Mutating an antibody Fv against MraZ

The target is the transcriptional regulator MraZ from Mycoplasma genitalium: MLLGTFNLTLDNKNRISLPAKLRSFFDSSIVINRGFENCLEIRKPADFESYFQTFNNFPNTQKDTRTLKRLIFANANLVELDSANRILIPNNLISDAKLDKEIVLIGQFDHLEVWDKVQYEQYLASSESLETVAERMKDAK

The starting antibody Fv is: VH: QVQLVQSGAEVKKPGSSVKVSCKASGYASTSFYFSWVRQAPGQGLEWIGGIDNKNGKTNYNAKFQGRVTITVDKSTTTAYMELSSLRSEDTAVYFCARAVKFSLSLVPTVWGQGTTVTVSS VL: DIQMTQSPSSLSASVGDRVTITCKASQSIDEEIAWYQQKPGKAPKFLIYAAYLKQSGVPDRFSGSGSGTDFTLTISSLQPEDFATYFCQQVYSTPYTFGQGTKLEIK

Here is the predicted structure of the unmutated complex.
């Protein structure tokens, strides 16, 4: 399971080092794609396939469904980890997530989120409280 | 960079065996799959079988079952494919590939340069 | 064994053309198809798994589509380096069979 928060640096070749605690979860390949709130997501290939299948339950006749699939999946990339466990982030995904030097990597159980540190801190500062969000989710049907 | 380097070309007589090697380098994990695929001259691609580098478990195309043995040397990260009882129709380029495991499938993603095996009298 | 039938078997096109190559499986393989490019004397190069997952470094002009039995590889604006033979492969069940290939030639 992928848990915790890790502060990383993007190197001058657009690579991040996978933290040692997370290396056993991944083999030699990962899938990276655009996530929500301009973060990126990293999954094992098999877990990415499962994630993609969850979108088969949404009707393709809706414009928002088609737009969401395009934004997430058109830019999904299979990336090989190098011998130093580094991940080369594609340039278009660097731009989409507005990644600068400081990166925050966040465990989300079955995937990682990749954030620019400044963007992440701004997101947290503007976010509703845990209690407010939890109450709204309790009312959702 | 992940690379697969295969052994050199072989010329063999019918009825003999050939053993092709495939050395992997430049990867971060020891957990992956080797796949073997061949291509006869002017023909398409034919899957032969594969091996899980971690546990040595093999899977073979039934067409080759009994004639093919796929092994791995974990210490050198080298896979081997041995094909016995060679026939002229076994003349082909033999490729190794590293496969990525999806849920139930194995997808060859990084390919070796190929090894030409010629079977002639 | 699952048969993979590609069409066309060969095709002439010009730089800038939109090119479509199809594969038909003899039974449903869900989305479990892979596409490869092969140039003469070279090993195949993996391009796309399923309709959506590209190998890093594969140009945006390459896209896959389809599910079930009918699958398509599209090159939206053909470039000089794209003249090659293209193969599909079902990866649903062993033996993981390939289509016969589609040779893409310059017009």
């Amino acid at each position: 399971m992928l848990l915790g928060t890790f502060n990383l640096t993007l190197d001058n070749k657009n690579r991040i080092s996978l933290p040692a605690k997370l290396r056993s979860f991944f083999d030699s390949s990962i899938v990276i794609n655009r996530g929500f709130e301009n973060c990126l997501e990293i999954r094992k290939p098999a877990d990415f396939e499962s994630y993609f299948q969850t979108f088969n339950n949404f009707p393709n006749t809706q414009k928002d469904t088609r737009t969401l699939k395009r934004l997430i999946f058109a830019n999904a990339n299979l990336v090989e980890l190098d011998s130093a466990n580094r991940i080369l982030i594609p340039n278009n995904l660097i731009s989409d997530a507005k990644l600068d030097k400081e990166i925050v990597l966040i465990g989300q159980f079955d995937h990682l989120e990749v954030w620019d540190k400044v963007q992440y801190e701004q997101y947290l500062a503007s976010s509703e409280s845990l209690e407010t969000v939890a109450e709204r989710m309790k009312d959702a049907k | 960079q992940v690379q697969l380097v295969q052994s050199g070309a072989e010329v063999k007589k019918p009825g003999s065996s050939v053993k092709v090697s495939c050395k992997a380098s430049g990867y971060a994990s020891t957990s992956f799959y080797f796949s073997w695929v061949r291509q006869a001259p002017g023909q398409g691609l034919e899957w032969i079988g594969g091996i899980d580098n971690k546990n040595g478990k093999t899977n073979y195309n039934a067409k080759f079952q009994g004639r093919v043995t796929i092994t791995v040397d974990k210490s050198t990260t080298t896979a081997y494919m041995e094909l016995s009882s060679l026939r002229s129709e076994d003349t082909a380029v033999y490729f190794c590939a590293r496969a990525v495991k999806f849920s139930l499938s194995l997808v060859p993603t990084v390919w070796g340069q190929g090894t030409t095996v010629t079977v002639s009298s | 064994d699952i048969q993979m039938t590609q069409s066309p078997s060969s095709l002439s096109a010009s730089v800038g053309d939109r090119v479509t190559i199809t594969c038909k499986a003899s039974q449903s393989i869900d989305e479990e198809i892979a596409w490869y490019q092969q140039k003469p004397g070279k090993a195949p190069k993996f391009l796309i798994y399923a309709a959506y997952l590209k190998q890093s470094g594969v140009p945006d002009r390459f896209s896959g589509s389809g599910s079930g039995t009918d699958f398509t590889l599209t090159i939206s604006s053909l470039q000089p380096e794209d003249f090659a033979t293209y193969f599909c492969q079902q990866v649903y069940s062993t033996p993981y069979t390939f289509g016969q290939g589609t040779k893409l030639e310059i017009k």

The site on MraZ combines a helix bearing Pro45, Phe48, Glu49 and Phe52, a strand running from Asn77 to Glu80, and loops around Ser28 and Ser83. The antibody meets it mainly through CDR-H1, CDR-H3 and CDR-L2. Antibody residues are marked VH or VL and numbered sequentially along each chain; unmarked residues belong to MraZ.

All structures and effects described here come from computation, not experiment. Each mutant is built on and compared with the best design so far, called the incumbent.

Predicted affinity for the VL Y52W mutant stays about the same. In CDR-L2, VL Tyr52 rests against Phe48 and Phe52, and the larger tryptophan also reaches Glu49 and Phe73. VH gains contacts with Glu80 and Ser83, but VH Ser103 loses a hydrogen bond to Glu49. The wider footprint brings no net benefit, so the tyrosine stays.

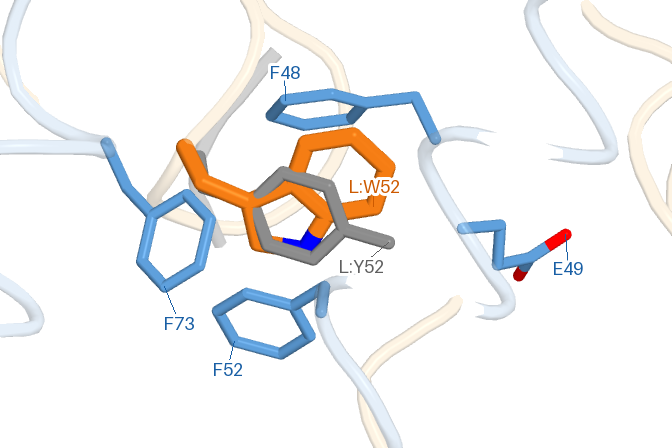
VL Y52W, with the old side chain in gray, the new one in orange, and MraZ Phe48, Glu49, Phe52 and Phe73 in blue. Here and below, any dashes link polar atoms that lie close in one sampled model; the description keeps to bonds found in a majority of the models.

For VH A28H, the predicted outcome is essentially no change in affinity. VH Ala28 in CDR-H1 lies against Ser83, and histidine adds a hydrogen bond to that residue's backbone. Its neighbors form hydrogen bonds to Glu80 and Asp27, while VH Ser103 again loses one to Glu49. These changes may offset each other, and the incumbent stands.

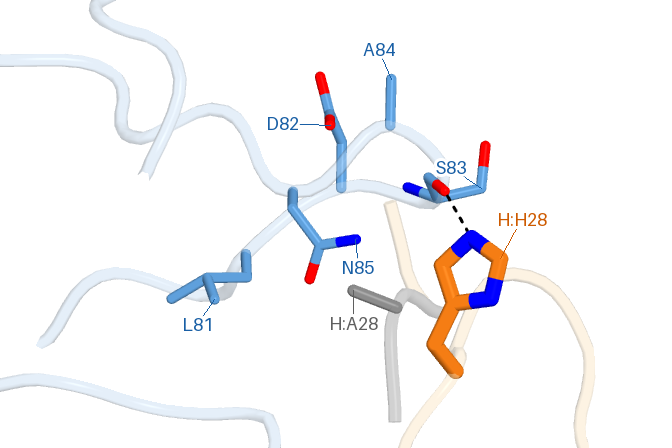
VH A28H beside the MraZ loop from Leu81 to Asn85.

Modelled with MraZ, the VL L53T mutant is seemingly a weaker binder. VL Leu53 in CDR-L2 nestles among Val31, Ala76, Asn77 and Leu78, a largely nonpolar patch. Threonine is shorter and more polar and probably covers it poorly, although the mutant cannot be placed reliably enough to confirm this. Leucine is retained.

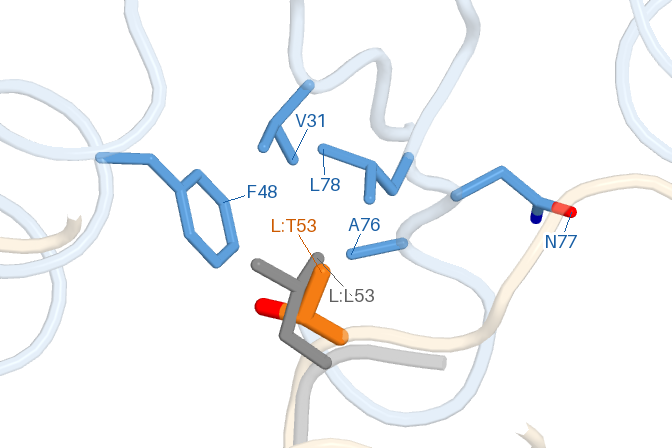
VL L53T with MraZ Val31, Phe48, Ala76, Asn77 and Leu78.

When you put VH F102H + VH V110Q + VL E31S into the binder, predicted affinity falls steeply. In the incumbent's CDR-H3, VH Phe102 lies over Pro45 and Glu49 and VH Val110 grazes Glu80, while VL Glu31 in CDR-L1 hydrogen-bonds to Gln53. A more polar ring may suit the proline less well, but the mutant's pose is uncertain and no single mutation can be blamed. All three are dropped.

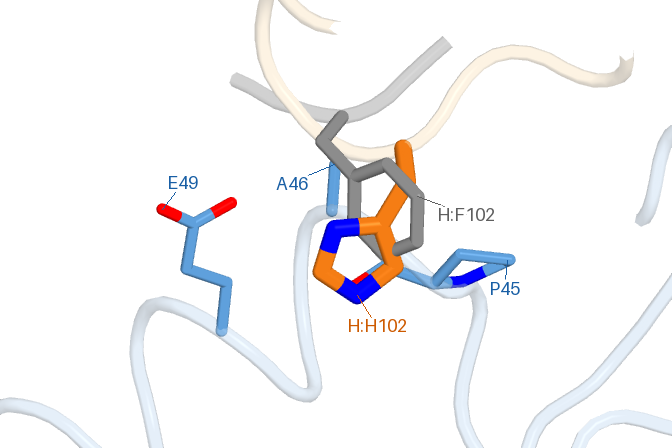
VH F102H with MraZ Pro45, Ala46 and Glu49.

What VH G26S + VH F102R + VL S56Q does is greatly reduce predicted binding. Beforehand, VH Gly26 in CDR-H1 skirts the Ser83 loop, and VL Ser56 in CDR-L2 pairs its backbone with Leu78 while touching Val79. Arginine puts a flexible, charged chain in place of the ring on Pro45, and the nearby Glu49 apparently offers no rescue. Without a dependable pose the cause stays open, and the set is discarded.

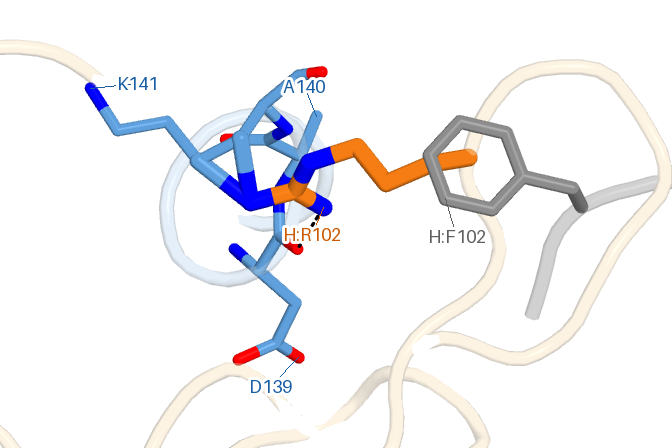
VH F102R with MraZ Asp139, Ala140 and Lys141, the old binder overlaid on the new pose.

Once VH G26L + VH S103N + VL E31Q is introduced, the modelled interaction persists at about the same strength. VH Leu26 leans on Ser83 and forms a backbone hydrogen bond with it. In CDR-H3, VH Asn103 keeps the backbone bond to Glu49, trades the side-chain bond for one to Ser50, and touches Ala46. VL Gln31 gives up the bond to Gln53. Gains and losses seem to balance, and the incumbent remains.

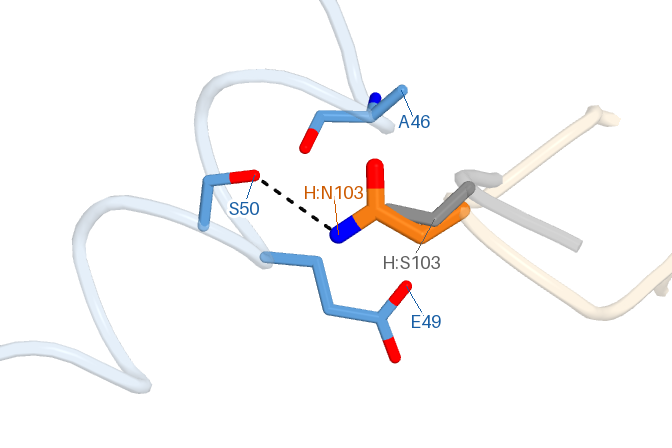
VH S103N with MraZ Ala46, Glu49 and Ser50.

Predicted affinity for the VL L53F mutant goes down sharply. Phenylalanine is hydrophobic like the leucine it replaces, yet no trustworthy pose emerges. Taken with the threonine result, this suggests that the patch between Val31 and Leu78 selects for shape as well as nonpolar character, and that a rigid ring is too bulky. VL Leu53 stays.

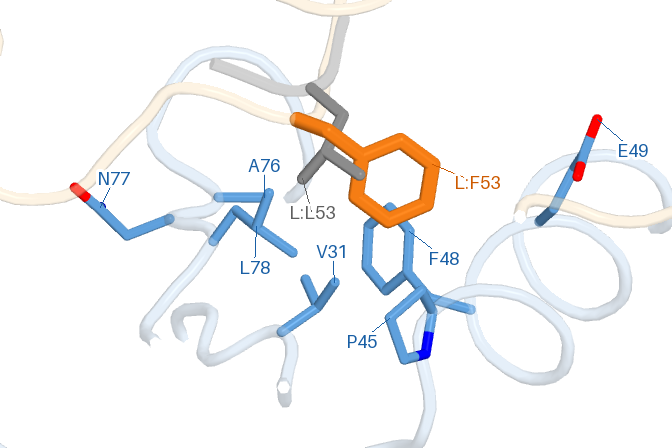
VL L53F with MraZ residues including Val31, Phe48, Ala76 and Leu78.

For VH R98H, the prediction is a large loss of affinity. VH Arg98, at the base of CDR-H3, forms a salt bridge with Glu80 and hydrogen bonds to Ser28 and Ser29. Histidine is shorter and mostly uncharged, so it probably cannot link these parts of the site. The mutant has no reliable placement and is set aside.

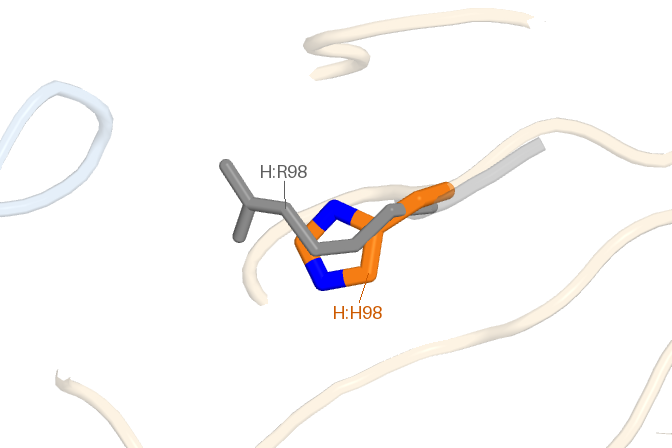
VH R98H, the old binder overlaid on the new pose, with no MraZ residue near enough to draw.

In the modelled complex, the VL Q55Y mutant is seemingly a stronger binder. VL Gln55 in CDR-L2 only brushes Asn77, Leu78 and Glu80, whereas tyrosine settles against the latter two, plausibly because its broad ring covers more of the strand. VH Val2 also meets Glu80, and VH Gly26 gains a backbone bond with Ser83. This mutant becomes the incumbent.

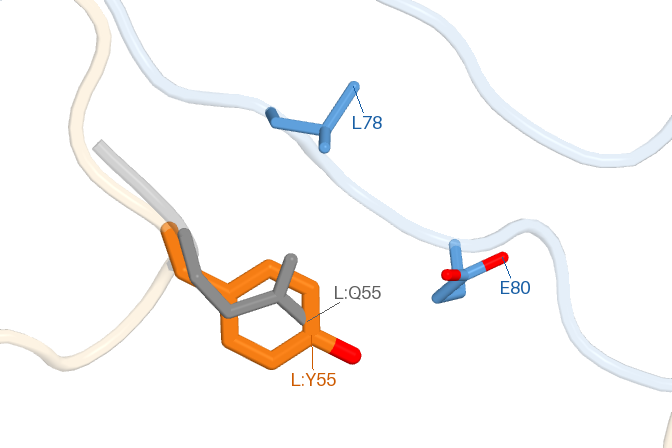
VL Q55Y with MraZ Leu78 and Glu80.

When you put VH S103T + VL E32Y + VL Y55Q into the binder, predicted affinity rises slightly. VH Ser103 holds Glu49 only through its backbone in the incumbent, and threonine restores a side-chain hydrogen bond. In CDR-L1, VL Tyr32 makes little contact but removes a negative charge close to Glu49. Either change might compensate for VL Gln55 returning to its loose contact with the strand. The set is carried forward, undoing the previous mutation.

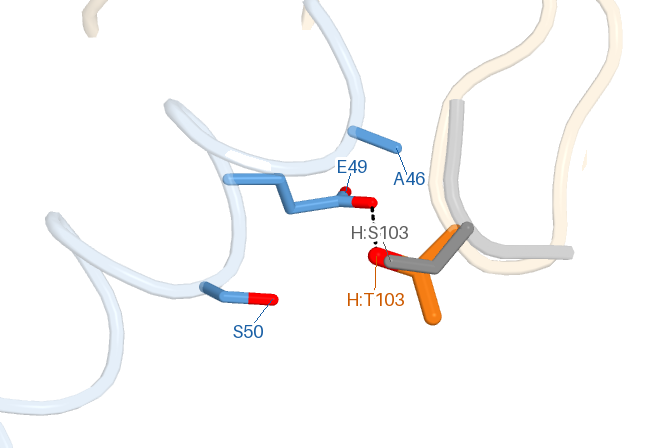
VH S103T with MraZ Ala46, Glu49 and Ser50.

The computed effect of VL Q55V is to reduce binding. Valine, like glutamine, only skims Asn77 and Leu78, so the local contacts do not explain the result. Elsewhere VH Ala28 reaches Leu81, but in CDR-H3, VH Val100 leaves Leu78 and VH Thr109 loses a hydrogen bond to Glu80, hinting at a less favorable seating on the strand. Glutamine is kept.

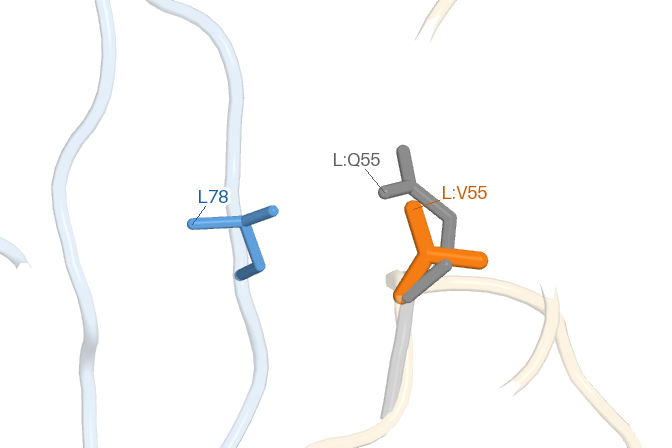
VL Q55V with MraZ Leu78.

Once VH Y27M + VH F102I + VL Y52T is introduced, the predicted interaction weakens severely. Three aromatic rings go at once: VH Tyr27 in CDR-H1, lightly touching Ser28 and the Glu80 region, VH Phe102 on Pro45 and Glu49, and VL Tyr52 on Phe48 and Phe52. Lost cover over the helix is a plausible cause, though the new contacts cannot be established. The incumbent is unchanged.

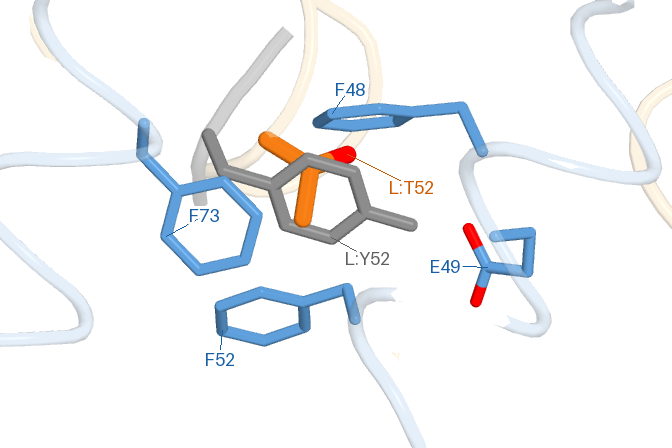
VL Y52T with MraZ Phe48, Glu49, Phe52 and Phe73.

Predicted affinity for the VH T103H mutant stays roughly level. Histidine keeps the backbone bond to Glu49, replaces threonine's side-chain bond with bonds to Ser50 and the Ala46 backbone, and lies against the helix. VH picks up contacts at Leu81 and Asp82, but VH Thr109 and VH Val110 let go of Glu80. The position seems to accept several polar side chains, and threonine stays.

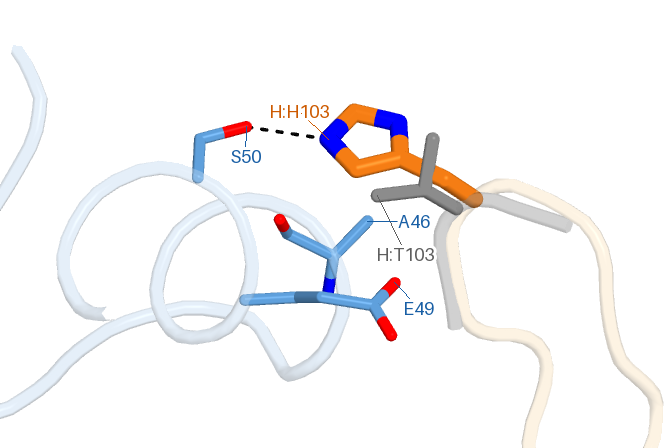
VH T103H with MraZ Ala46, Glu49 and Ser50.

For VH R98M, the expected outcome is a large loss of affinity. Methionine retains much of arginine's length but cannot supply the salt bridge to Glu80 or donate hydrogen bonds to the serines, and no convincing pose is found. Alongside the histidine result, this suggests that the charged tip matters and a long chain alone is insufficient. VH Arg98 remains.

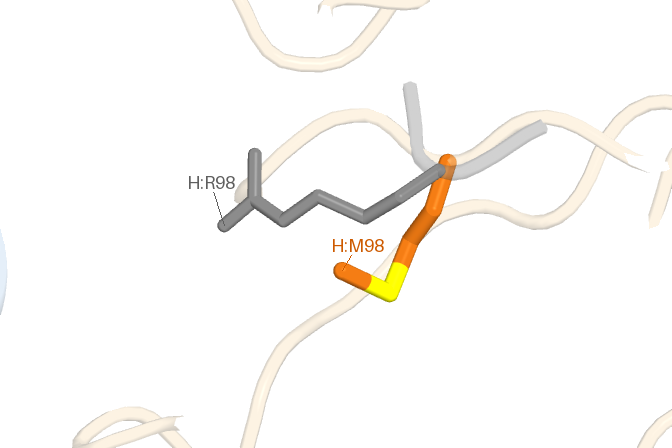
VH R98M, the old binder overlaid on the new pose, with no MraZ residue within drawing range.

The VL A51H mutant, as modelled, appears to be a slightly stronger binder. VL Ala51 in CDR-L2 has no consistent contact with MraZ, while histidine reaches Phe52. It probably extends the aromatic packing that VL Tyr52 already provides there. The mutation joins the incumbent.

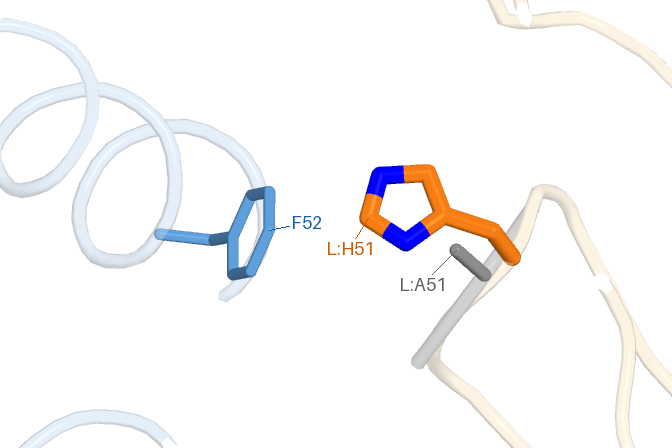
VL A51H with MraZ Phe52.

When you put VL Y32E + VL Q55Y + VL Y96Q into the binder, predicted affinity holds about steady. VL Tyr55 again covers Leu78 and Glu80, now with a hydrogen bond to the latter. VL Glu32 makes no lasting contact, nor does either residue at VL position 96 in CDR-L3. VH gains some contacts around Ser28 and Glu80, but CDR-H3 loses others to Ser28, Leu78 and Glu80. The tyrosine's benefit may depend on context or be masked by its companions. None of the three is adopted.

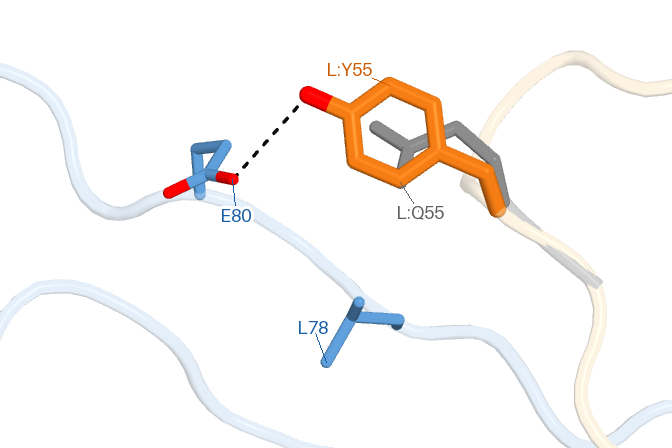
VL Q55Y beside MraZ Leu78 and Glu80.

What VL E31D does, basically, is leave predicted binding as it was. By now VL Glu31 only grazes Phe52 and Gln53, and the shorter aspartate grazes just Gln53, while VH Thr109 gains contact with Leu78. A conservative swap at the rim seems to matter little, and glutamate stays.

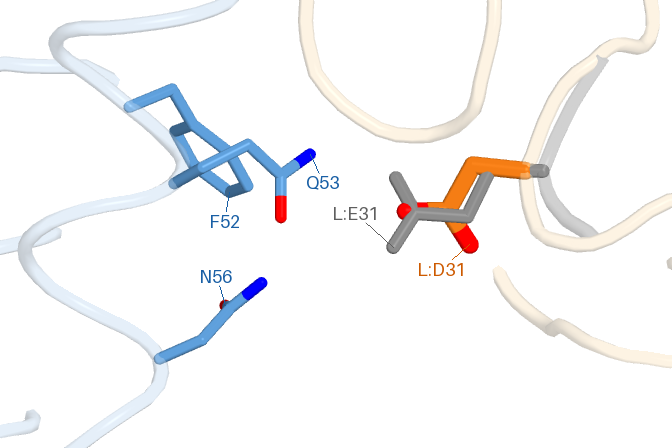
VL E31D with MraZ Phe52, Gln53 and Asn56.

Once VH F32L is introduced, the modelled interaction strengthens. Both side chains at this CDR-H1 position make only glancing contact with Ser28, so the effect is probably indirect. VH Val2 and VH Tyr27 now rest on Glu80 and VH Ala28 on Leu81, although hydrogen bonds from VH Arg98 to Ser28 and from VH Thr109 to Glu80 disappear. The smaller leucine may let the loop settle closer to MraZ. The mutation is kept.

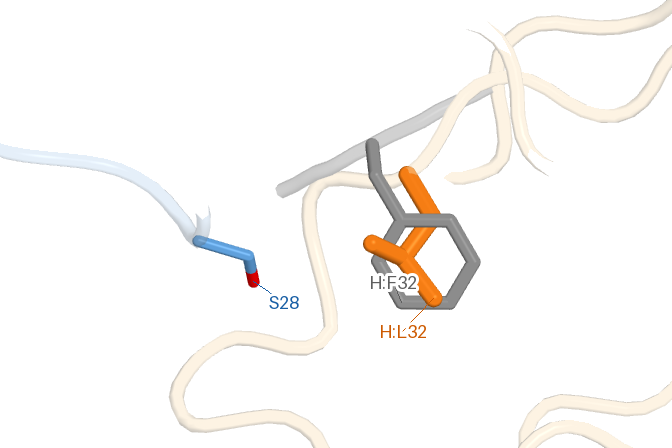
VH F32L with MraZ Ser28.

The best design overall carries VH F32L + VH S103T + VL E32Y + VL A51H. It is predicted to bind far better than the starting antibody, with moderate confidence in the modelled interface.

Its sequence is: VH: QVQLVQSGAEVKKPGSSVKVSCKASGYASTSLYFSWVRQAPGQGLEWIGGIDNKNGKTNYNAKFQGRVTITVDKSTTTAYMELSSLRSEDTAVYFCARAVKFTLSLVPTVWGQGTTVTVSS VL: DIQMTQSPSSLSASVGDRVTITCKASQSIDEYIAWYQQKPGKAPKFLIYAHYLKQSGVPDRFSGSGSGTDFTLTISSLQPEDFATYFCQQVYSTPYTFGQGTKLEIK

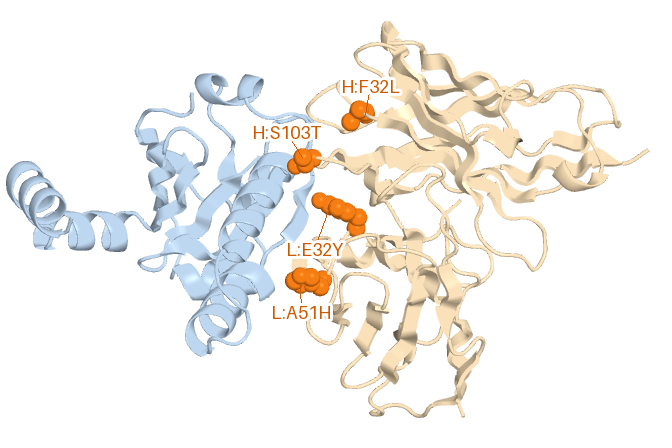
The whole final complex, with MraZ in pale blue, the antibody in pale orange and the side chains that differ from the start as orange spheres.

Against this site, the predictions favor an arginine at VH 98 to pair with Glu80 and a leucine at VL 53 to fit the patch between Val31 and Leu78, with the backbones of VL Lys54 and VL Ser56 bonded to Leu78. Over the helix they favor rings: VH Phe102 on Pro45, VL Tyr52 on Phe48 and Phe52, and, for a slight gain, VL His51 on Phe52. Tryptophan serves about equally at VL 52, and the evidence against losing the phenylalanine or tyrosine comes only from combined mutations.

Near Glu49, a polar residue at VH 103 that preserves the backbone hydrogen bond appears suitable, and an uncharged VL 32 may help, though it is never tested alone. Leucine is favored over phenylalanine at VH 32, and tyrosine at VL 55 helps in at least one background. The predictions argue against histidine or methionine at VH 98, a small polar or bulky aromatic residue at VL 53, and valine at VL 55. They also show that extra contacts at the rim, such as those to Ser83, need not improve a design.